Researcher: The target is a cytoplasmic protein from the Bacillus cereus group, possibly just one domain of it. The site is a largely helical, methionine-rich surface with adjoining loops.

Target sequence: MTETIKWIPIEITYKGEQEVEEFKKTIELFNAKKKERASLVEKFKGIQMFMVKKMFDYNGLRDAKSNMALDVYINDYTKNCDVKDIWIMQESMKDLMNTKIDMKRLETEIDALQDKIIKHGWMRYL

The starting 67-residue minibinder: DDDDDEEDIIRRISEFLESGSDDFMELIQLIIELMVIAKKKGGFSPEQKVILEKLLEKLQEVVKKMQ

The predicted pose of the binder on its target:
């Protein structure tokens, strides 16, 4: 993603030029990390929906027909639950947890970049 | 062989359901752990089937809130 930075009047100095360049690099990194986090949010939602679908497709829950009071009141999907299905769910849980960890790391990094911009008074360059 | 594990999971499920928590990851983990125990024992006991039904109903509620 590319952002257009409005031109601002800055005194022509080597320090001023270096500060503007540092700001441009900082905002570019900030925007890149926000985009990366947004992509991970979509991945996280995708994993959640996959796991939900697998739970409701679980045929073993429907085979409890000998006790009708235990029938699942949810969708009519059925599948036998076997060891492979359990392993897939466990691996999906690990993937979900790792994705959440990465999202939190990026949030911290994004906050640090935002704080840097605020602390240097760079909001005037936005 | 895993009677202590079964008692622990049932206790954790009760605490989760009574708390009113909507924590998706904890809910799914509890369901997976119950399914593992049932698989080892060759099926769901009547008590486990009731508990699983409650967990699946809770999952549907949580999913609605996420959507």
């Amino acid at each position: 993603m590319t952002e257009t930075i409005k031109w601002i009047p800055i005194e022509i100095t080597y320090k001023g030029e270096q500060e503007v360049e540092e700001f441009k690099k900082t905002i570019e990194l900030f925007n890149a990390k926000k985009k990366e986090r947004a992509s991970l949010v979509e991945k996280f939602k995708g994993i959640q929906m996959f796991m939900v679908k697998k739970m409701f497709d679980y045929n073993g829950l429907r085979d409890a027909k000998s006790n009708m009071a235990l029938d699942v009141y949810i969708n009519d999907y059925t599948k036998n639950c076997d060891v492979k299905d359990i392993w897939i769910m466990q691996e999906s849980m690990k993937d979900l947890m790792n994705t959440k960890i990465d999202m939190k790391r990026l949030e911290t990094e994004i906050d640090a970049l935002q704080d840097k911009i605020i602390k240097h008074g760079w909001m005037r360059y936005l | 062989d895993d009677d202590d594990d079964e008692e622990d999971i049932i206790r954790r499920i009760s605490e989760f359901l009574e708390s009113g928590s909507d924590d998706f990851m904890e809910l799914i983990q509890l369901i997976i752990e119950l399914m593992v125990i049932a698989k080892k024992k060759g099926g769901f006991s009547p008590e486990q089937k009731v508990i699983l039904e409650k967990l699946l109903e809770k999952l549907q509620e949580v999913v609605k809130k996420m959507q």

Modeller: All structures and binding effects here are inferred by computation, not observed. Mutations are always in the binder, while names like Leu70 mean target residues unless marked otherwise. Each candidate is compared with the reference, the best design so far.

Researcher: Glutamate 57, in binder helix 3, has no steady target contact. What does mutating it to glutamine do to complex formation?

Modeller: It is predicted to leave it about unchanged. Glutamine reaches Leu70, apparently to little benefit, and the reference stays.

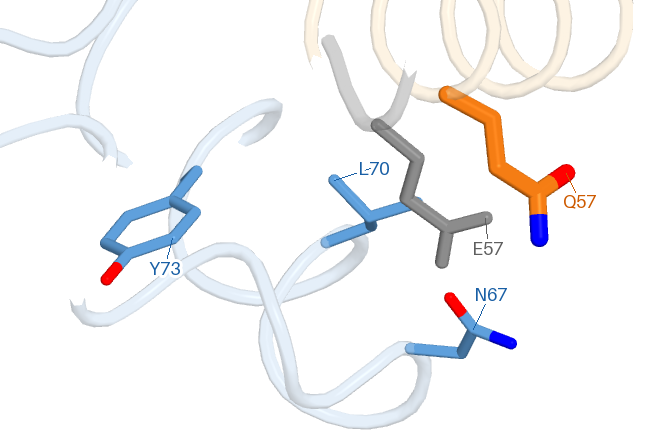
Glutamate 57 to glutamine near Leu70 and Tyr73, with the old side chain gray, the new one orange and target residues blue. Dashes in these pictures mark polar contacts in a single prediction; the discussion ignores those that don't recur across predictions.

Researcher: Lysine 49, on the same helix, also lacks a steady contact. How does lysine 49 to tryptophan fare?

Modeller: Far worse, with no reliable complex predicted. The bulky ring may not fit, though contacts can't confirm that.

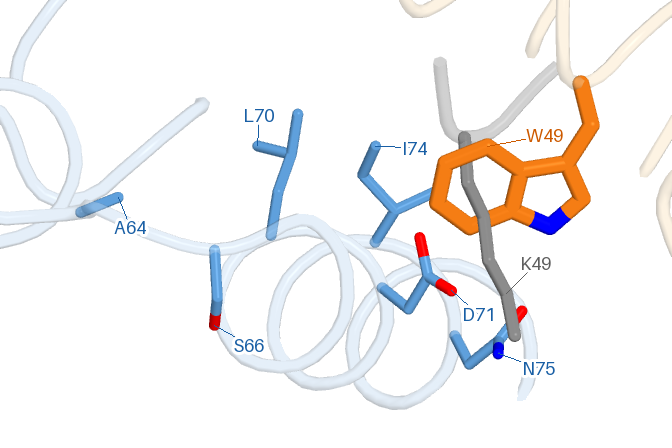
Lysine 49 to tryptophan, with Leu70, Asp71, Ile74 and Asn75.

Researcher: Take glutamate 15 to alanine, phenylalanine 24 to leucine and lysine 39 to tyrosine. The glutamate makes no contact, the phenylalanine touches Gln48, Val52 and Leu96, and the lysine lies along Asp82, Val83 and Ile86, hydrogen-bonding to Cys81's backbone. Stronger or weaker?

Modeller: Much weaker, by prediction. No dependable pose emerges, and no single mutation can be blamed.

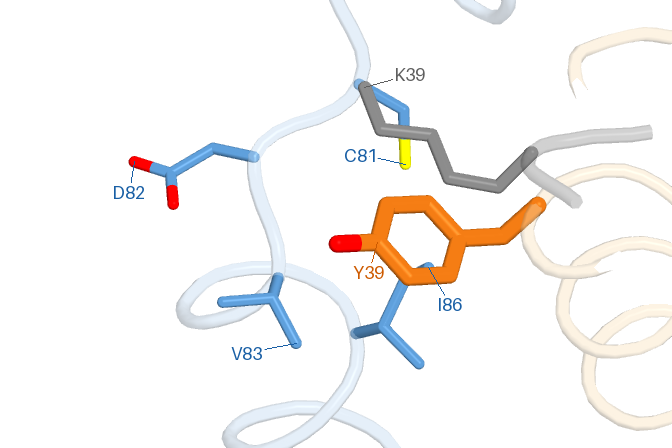
Lysine 39 to tyrosine, with Cys81, Asp82, Val83 and Ile86.

Researcher: Alanine 38, in helix 2, has no steady contact. Is alanine 38 to glycine a downgrade?

Modeller: No, a predicted lateral move, so it isn't kept. Glycine grazes Tyr77 and binder Gln60 gains Leu61. The methyl group seems to matter little.

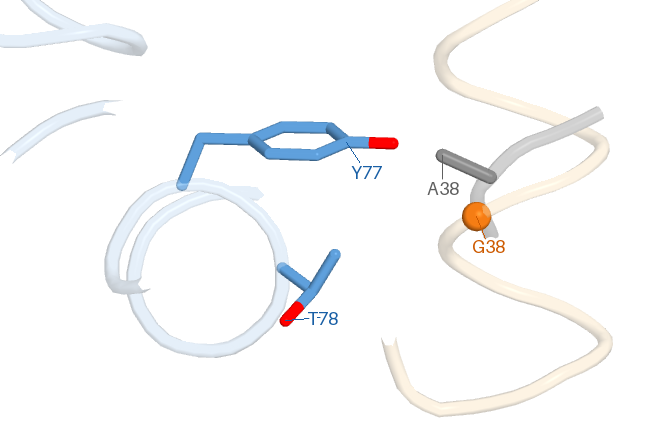
Alanine 38 to glycine, with Tyr77 and Thr78.

Researcher: Does phenylalanine 24 to aspartate, at the Gln48, Val52 and Leu96 patch, bind more tightly or loosely?

Modeller: Far more loosely, the prediction says, with no credible placement. Burying a charge against this mostly greasy patch is probably costly.

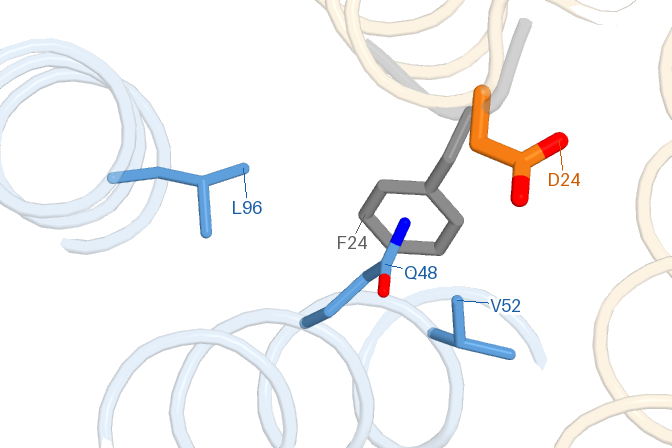
Phenylalanine 24 to aspartate, with Gln48, Val52 and Leu96.

Researcher: Suppose methionine 25 to leucine, methionine 35 to tyrosine and lysine 49 to histidine. The first methionine touches Met93, Leu96 and Met97, the second Met55, Tyr58 and Ile86, and the lysine nothing steadily. Which way does binding move?

Modeller: Sharply downward, most likely, and the modelled pose is unreliable. Flexible methionines may fit where stiffer residues can't, but the mutations aren't separated.

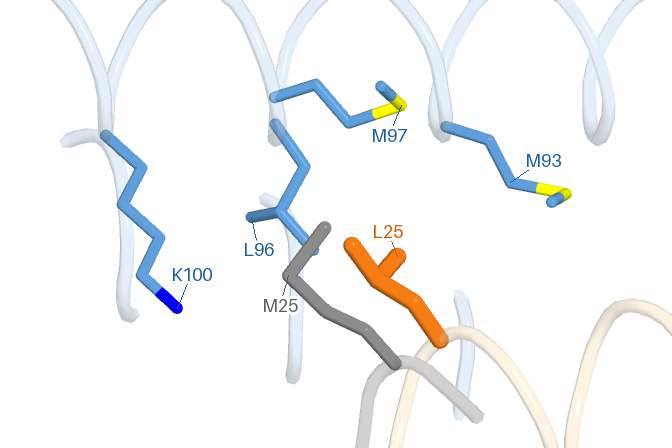
Methionine 25 to leucine, with Met93, Leu96, Met97 and Lys100.

Researcher: Leucine 52, in helix 3, has no steady contact. How does leucine 52 to tyrosine affect complex formation?

Modeller: It is predicted to favour it, and this becomes the reference. Tyrosine rests against Asn59 and hydrogen-bonds to it, plausibly thanks to its longer reach and polar tip. Binder Met35 and Ala38 also gain Tyr77, although binder Ile28 loses Met55.

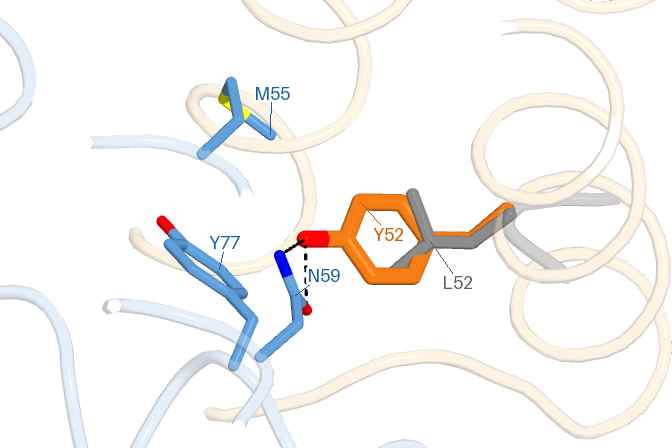
Leucine 52 to tyrosine, the old binder laid onto the new pose, with Met55, Asn59 and Tyr77.

Researcher: Lysine 39 now touches Tyr77 alongside its earlier partners. How does lysine 39 to glutamate fare?

Modeller: About equally in prediction, so lysine stays. Glutamate keeps Val83 and Ile86 but loses the rest, suggesting that the positive charge and the Cys81 hydrogen bond are dispensable.

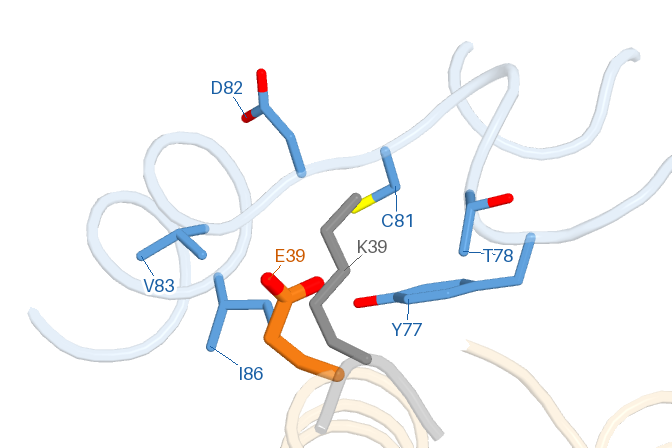
Lysine 39 to glutamate, with Tyr77, Cys81, Asp82, Val83 and Ile86.

Researcher: Consider isoleucine 32 to tyrosine, alanine 38 to tryptophan and phenylalanine 44 to leucine. The isoleucine touches Met89 and Gln90, and the others Tyr77. Stronger or weaker?

Modeller: Much weaker, as modelled. Tyrosine shifts to Met55, tryptophan spreads from Ile74 to Tyr77 and hydrogen-bonds to Asp76, and leucine, in the binder's loop, loses contact. The added bulk may disturb the fit despite the new contacts.

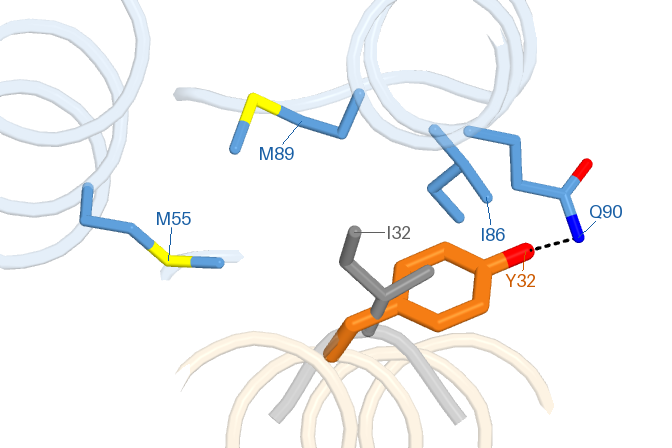
Isoleucine 32 to tyrosine, with Met55, Ile86, Met89 and Gln90.

Researcher: Take phenylalanine 44 to methionine, glutamate 53 to leucine and leucine 56 to tyrosine. They touch, in order, Tyr77, Ile74, and Asn59 with Ile74. A downgrade?

Modeller: Yes, a predicted downgrade. The new residues meet Thr78, Leu70 and Phe56 respectively, while binder helix 2 loses contacts with Tyr77. That shift may be the cost, but its source is unclear.

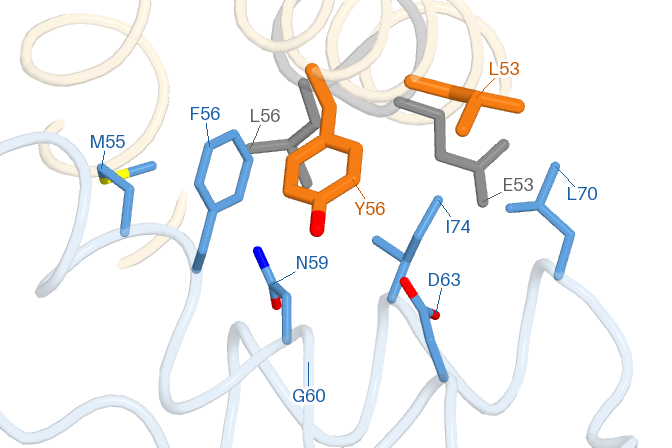
Leucine 56 to tyrosine and glutamate 53 to leucine, with Phe56, Asn59, Leu70 and Ile74.

Researcher: And leucine 56 to alanine alone, at Asn59 and Ile74: tighter or looser?

Modeller: Far looser, in prediction. Alanine only brushes Leu61, and binder Glu53 ends up near the like-charged Asp71. Leucine probably fills a space that a methyl group can't.

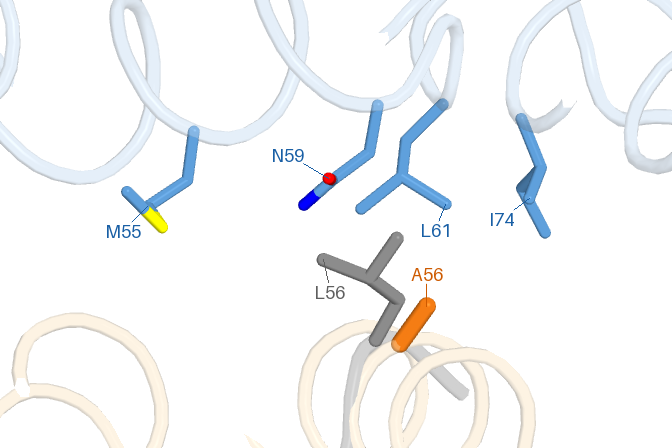
Leucine 56 to alanine, with Met55, Asn59, Leu61 and Ile74.

Researcher: Methionine 25 now touches the target's Phe44, Met93, Leu96, Met97 and Lys100. Where does methionine 25 to valine send binding?

Modeller: Downward, most likely. Modelled valine keeps the middle of that patch but misses Phe44 and Lys100, presumably for lack of reach.

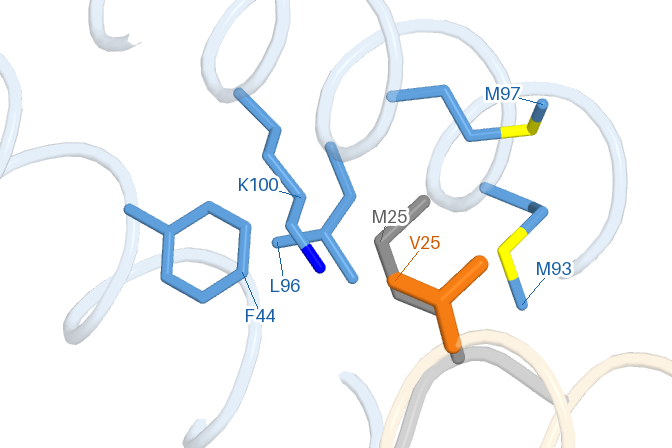
Methionine 25 to valine, with Phe44, Met93, Leu96, Met97 and Lys100.

Researcher: Consider methionine 35 to phenylalanine, lysine 39 to serine and leucine 59 to methionine. The methionine touches Met55, Tyr58 and Tyr77, the lysine Tyr77 and the Cys81 to Ile86 region, and the leucine Met55 and Phe56. What happens to complex formation?

Modeller: It is predicted to be strongly disfavoured, with no trustworthy pose. A ring at binder position 35 is again a suspect, but isn't isolated.

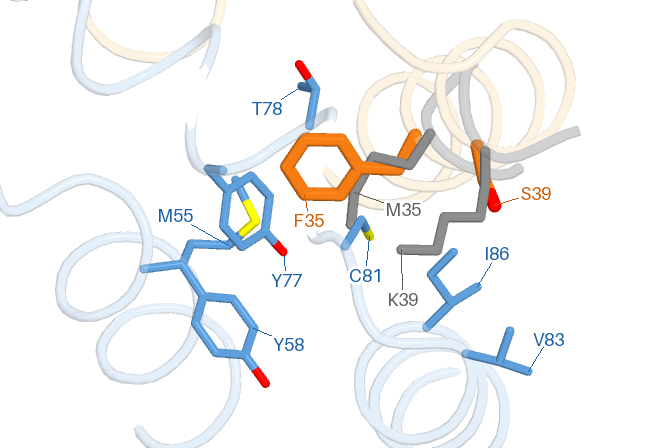
Methionine 35 to phenylalanine and lysine 39 to serine, with Met55, Tyr58, Tyr77, Cys81 and Ile86.

Researcher: How about phenylalanine 24 to leucine, glutamate 53 to lysine and glutamate 57 to glutamine? The phenylalanine touches Gln48, Met51, Val52 and Leu96, and the glutamates Ile74 and Leu70 respectively.

Modeller: It fares better in prediction, and all three mutations enter the reference. Leucine keeps Gln48 and Val52, glutamine keeps Leu70, and lysine adds a salt bridge with Asp71. Binder Gln60 also hydrogen-bonds to Ala64's backbone. Removing negative charge near Asp71 may help, though no mutation can claim the credit.

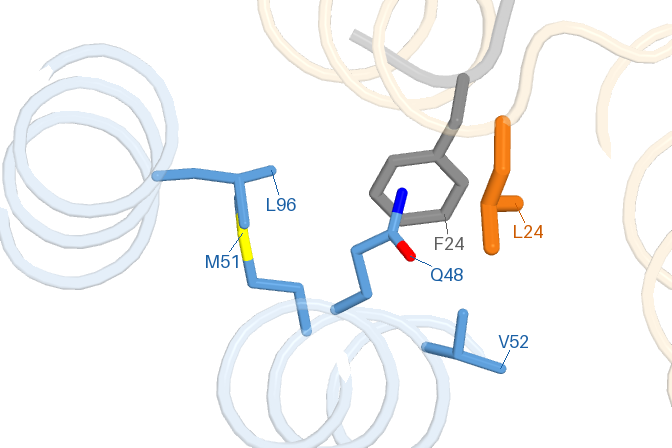
Phenylalanine 24 to leucine, with Gln48, Met51, Val52 and Leu96.

Researcher: Isoleucine 32 now touches Met55, Met89 and Met93. Is isoleucine 32 to valine stronger or weaker?

Modeller: Stronger, by prediction, and it becomes the reference. Valine keeps only Met89, but binder Ile28 trades Met93 for Gln48, Val52 and Met55. The smaller side chain may let helix 2 settle better.

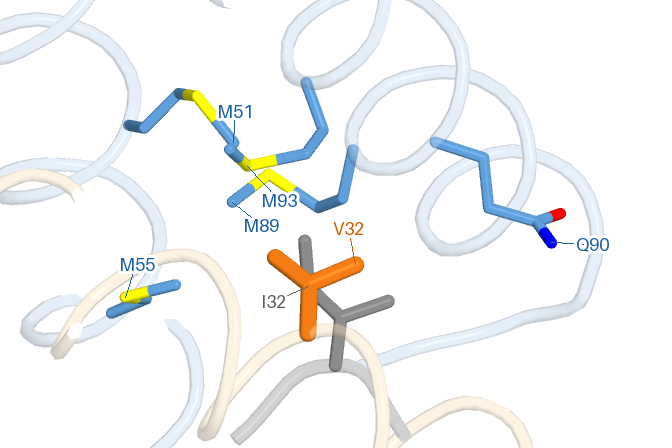
Isoleucine 32 to valine, with Met55, Met89, Gln90 and Met93.

Researcher: Isoleucine 28 sits against Gln48, Met51, Val52 and Met55. Is isoleucine 28 to proline a downgrade?

Modeller: Yes, a large predicted one. Proline retains only Met55, and binder Leu24 loses its packing. Lacking a backbone amide hydrogen, proline probably distorts the helix.

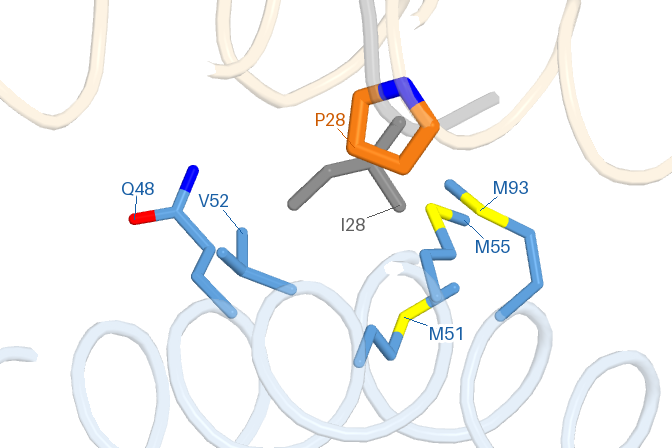
Isoleucine 28 to proline, with Gln48, Met51, Val52 and Met55.

Researcher: Take isoleucine 28 to leucine at that patch, leucine 59 to asparagine and glutamine 60 to aspartate. The leucine touches Met55 and Phe56. The glutamine touches Phe56, Leu61, Ala64 and Met68, hydrogen-bonding to the backbones of Ala64 and Ser66. Tighter or looser?

Modeller: Looser, as modelled. The new leucine keeps Gln48 and Met51, asparagine skims Val52 and Met55, and aspartate disengages. Lost packing and lost hydrogen bonds could both contribute.

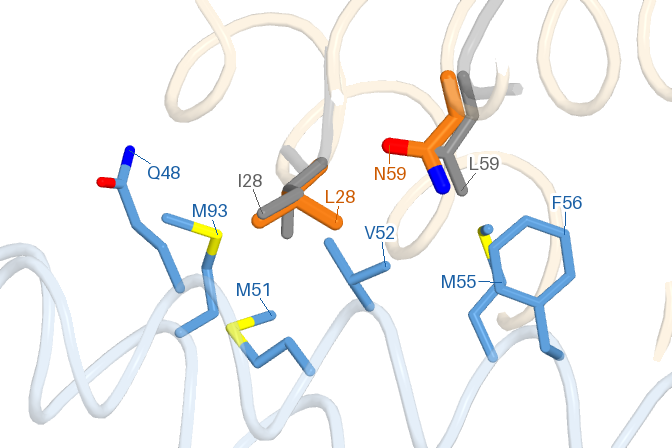
Isoleucine 28 to leucine and leucine 59 to asparagine, with Gln48, Met51, Val52, Met55 and Phe56.

Researcher: Suppose isoleucine 31 to leucine, methionine 35 to tyrosine and valine 63 to isoleucine. The isoleucine touches Met55, the methionine Tyr58, Tyr77 and Ile86, and the valine Val52, Phe56 and Ala64. Which way does binding move?

Modeller: Steeply downward, the prediction indicates. Leucine moves to Phe56, tyrosine swaps Tyr58 for Cys81 and loses the backbone hydrogen bond to Tyr77, and isoleucine meets Val52 and Tyr58. Together they seem to unsettle the interface.

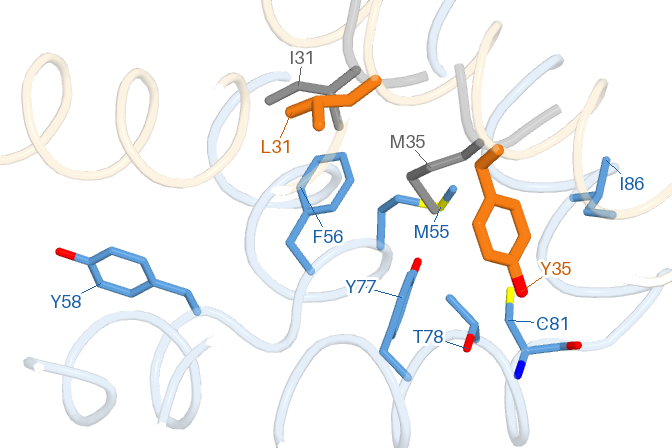
Methionine 35 to tyrosine and isoleucine 31 to leucine, with Met55, Phe56, Tyr58, Tyr77 and Ile86.

Researcher: Which design is best overall?

Modeller: The one carrying leucine 52 to tyrosine, phenylalanine 24 to leucine, glutamate 53 to lysine, glutamate 57 to glutamine and isoleucine 32 to valine. It is predicted to bind far better than the start, with a confidently modelled interface.

Its sequence: DDDDDEEDIIRRISEFLESGSDDLMELIQLIVELMVIAKKKGGFSPEQKVIYKKLLQKLQEVVKKMQ

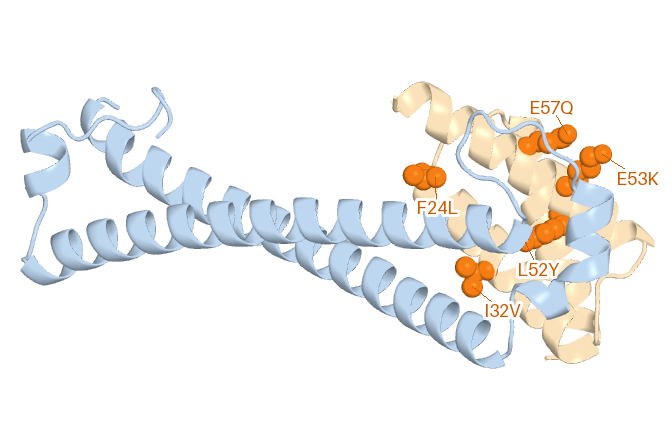
The whole final complex, target pale blue and binder pale orange, with side chains that differ from the start as orange spheres.

Researcher: What does this target want from a binder?

Modeller: The predictions favour a hydrophobic face on helix 2: binder Leu24 and Ile28 against Gln48 and Val52, a long Met25 over Met93, Leu96 and Met97, a small Val32 at Met89, and Met35 among Tyr58, Tyr77 and Ile86.

On helix 3, they favour binder Tyr52 hydrogen-bonding to Asn59, with a full-sized Leu56 beside it. Binder Leu59 against Met55 and Phe56, and Gln60 bonding to the target's loop backbone, look useful, though neither is changed alone. Binder Lys53 may suit the acidic surroundings, but its salt bridge is absent from the final model.

They disfavour aspartate at binder position 24, proline at 28, tryptophan at 49, and shortening 25 or 56. Aromatics at 35 appear only in poor candidates, always with other mutations. Throughout, fit seems to matter more than added contacts.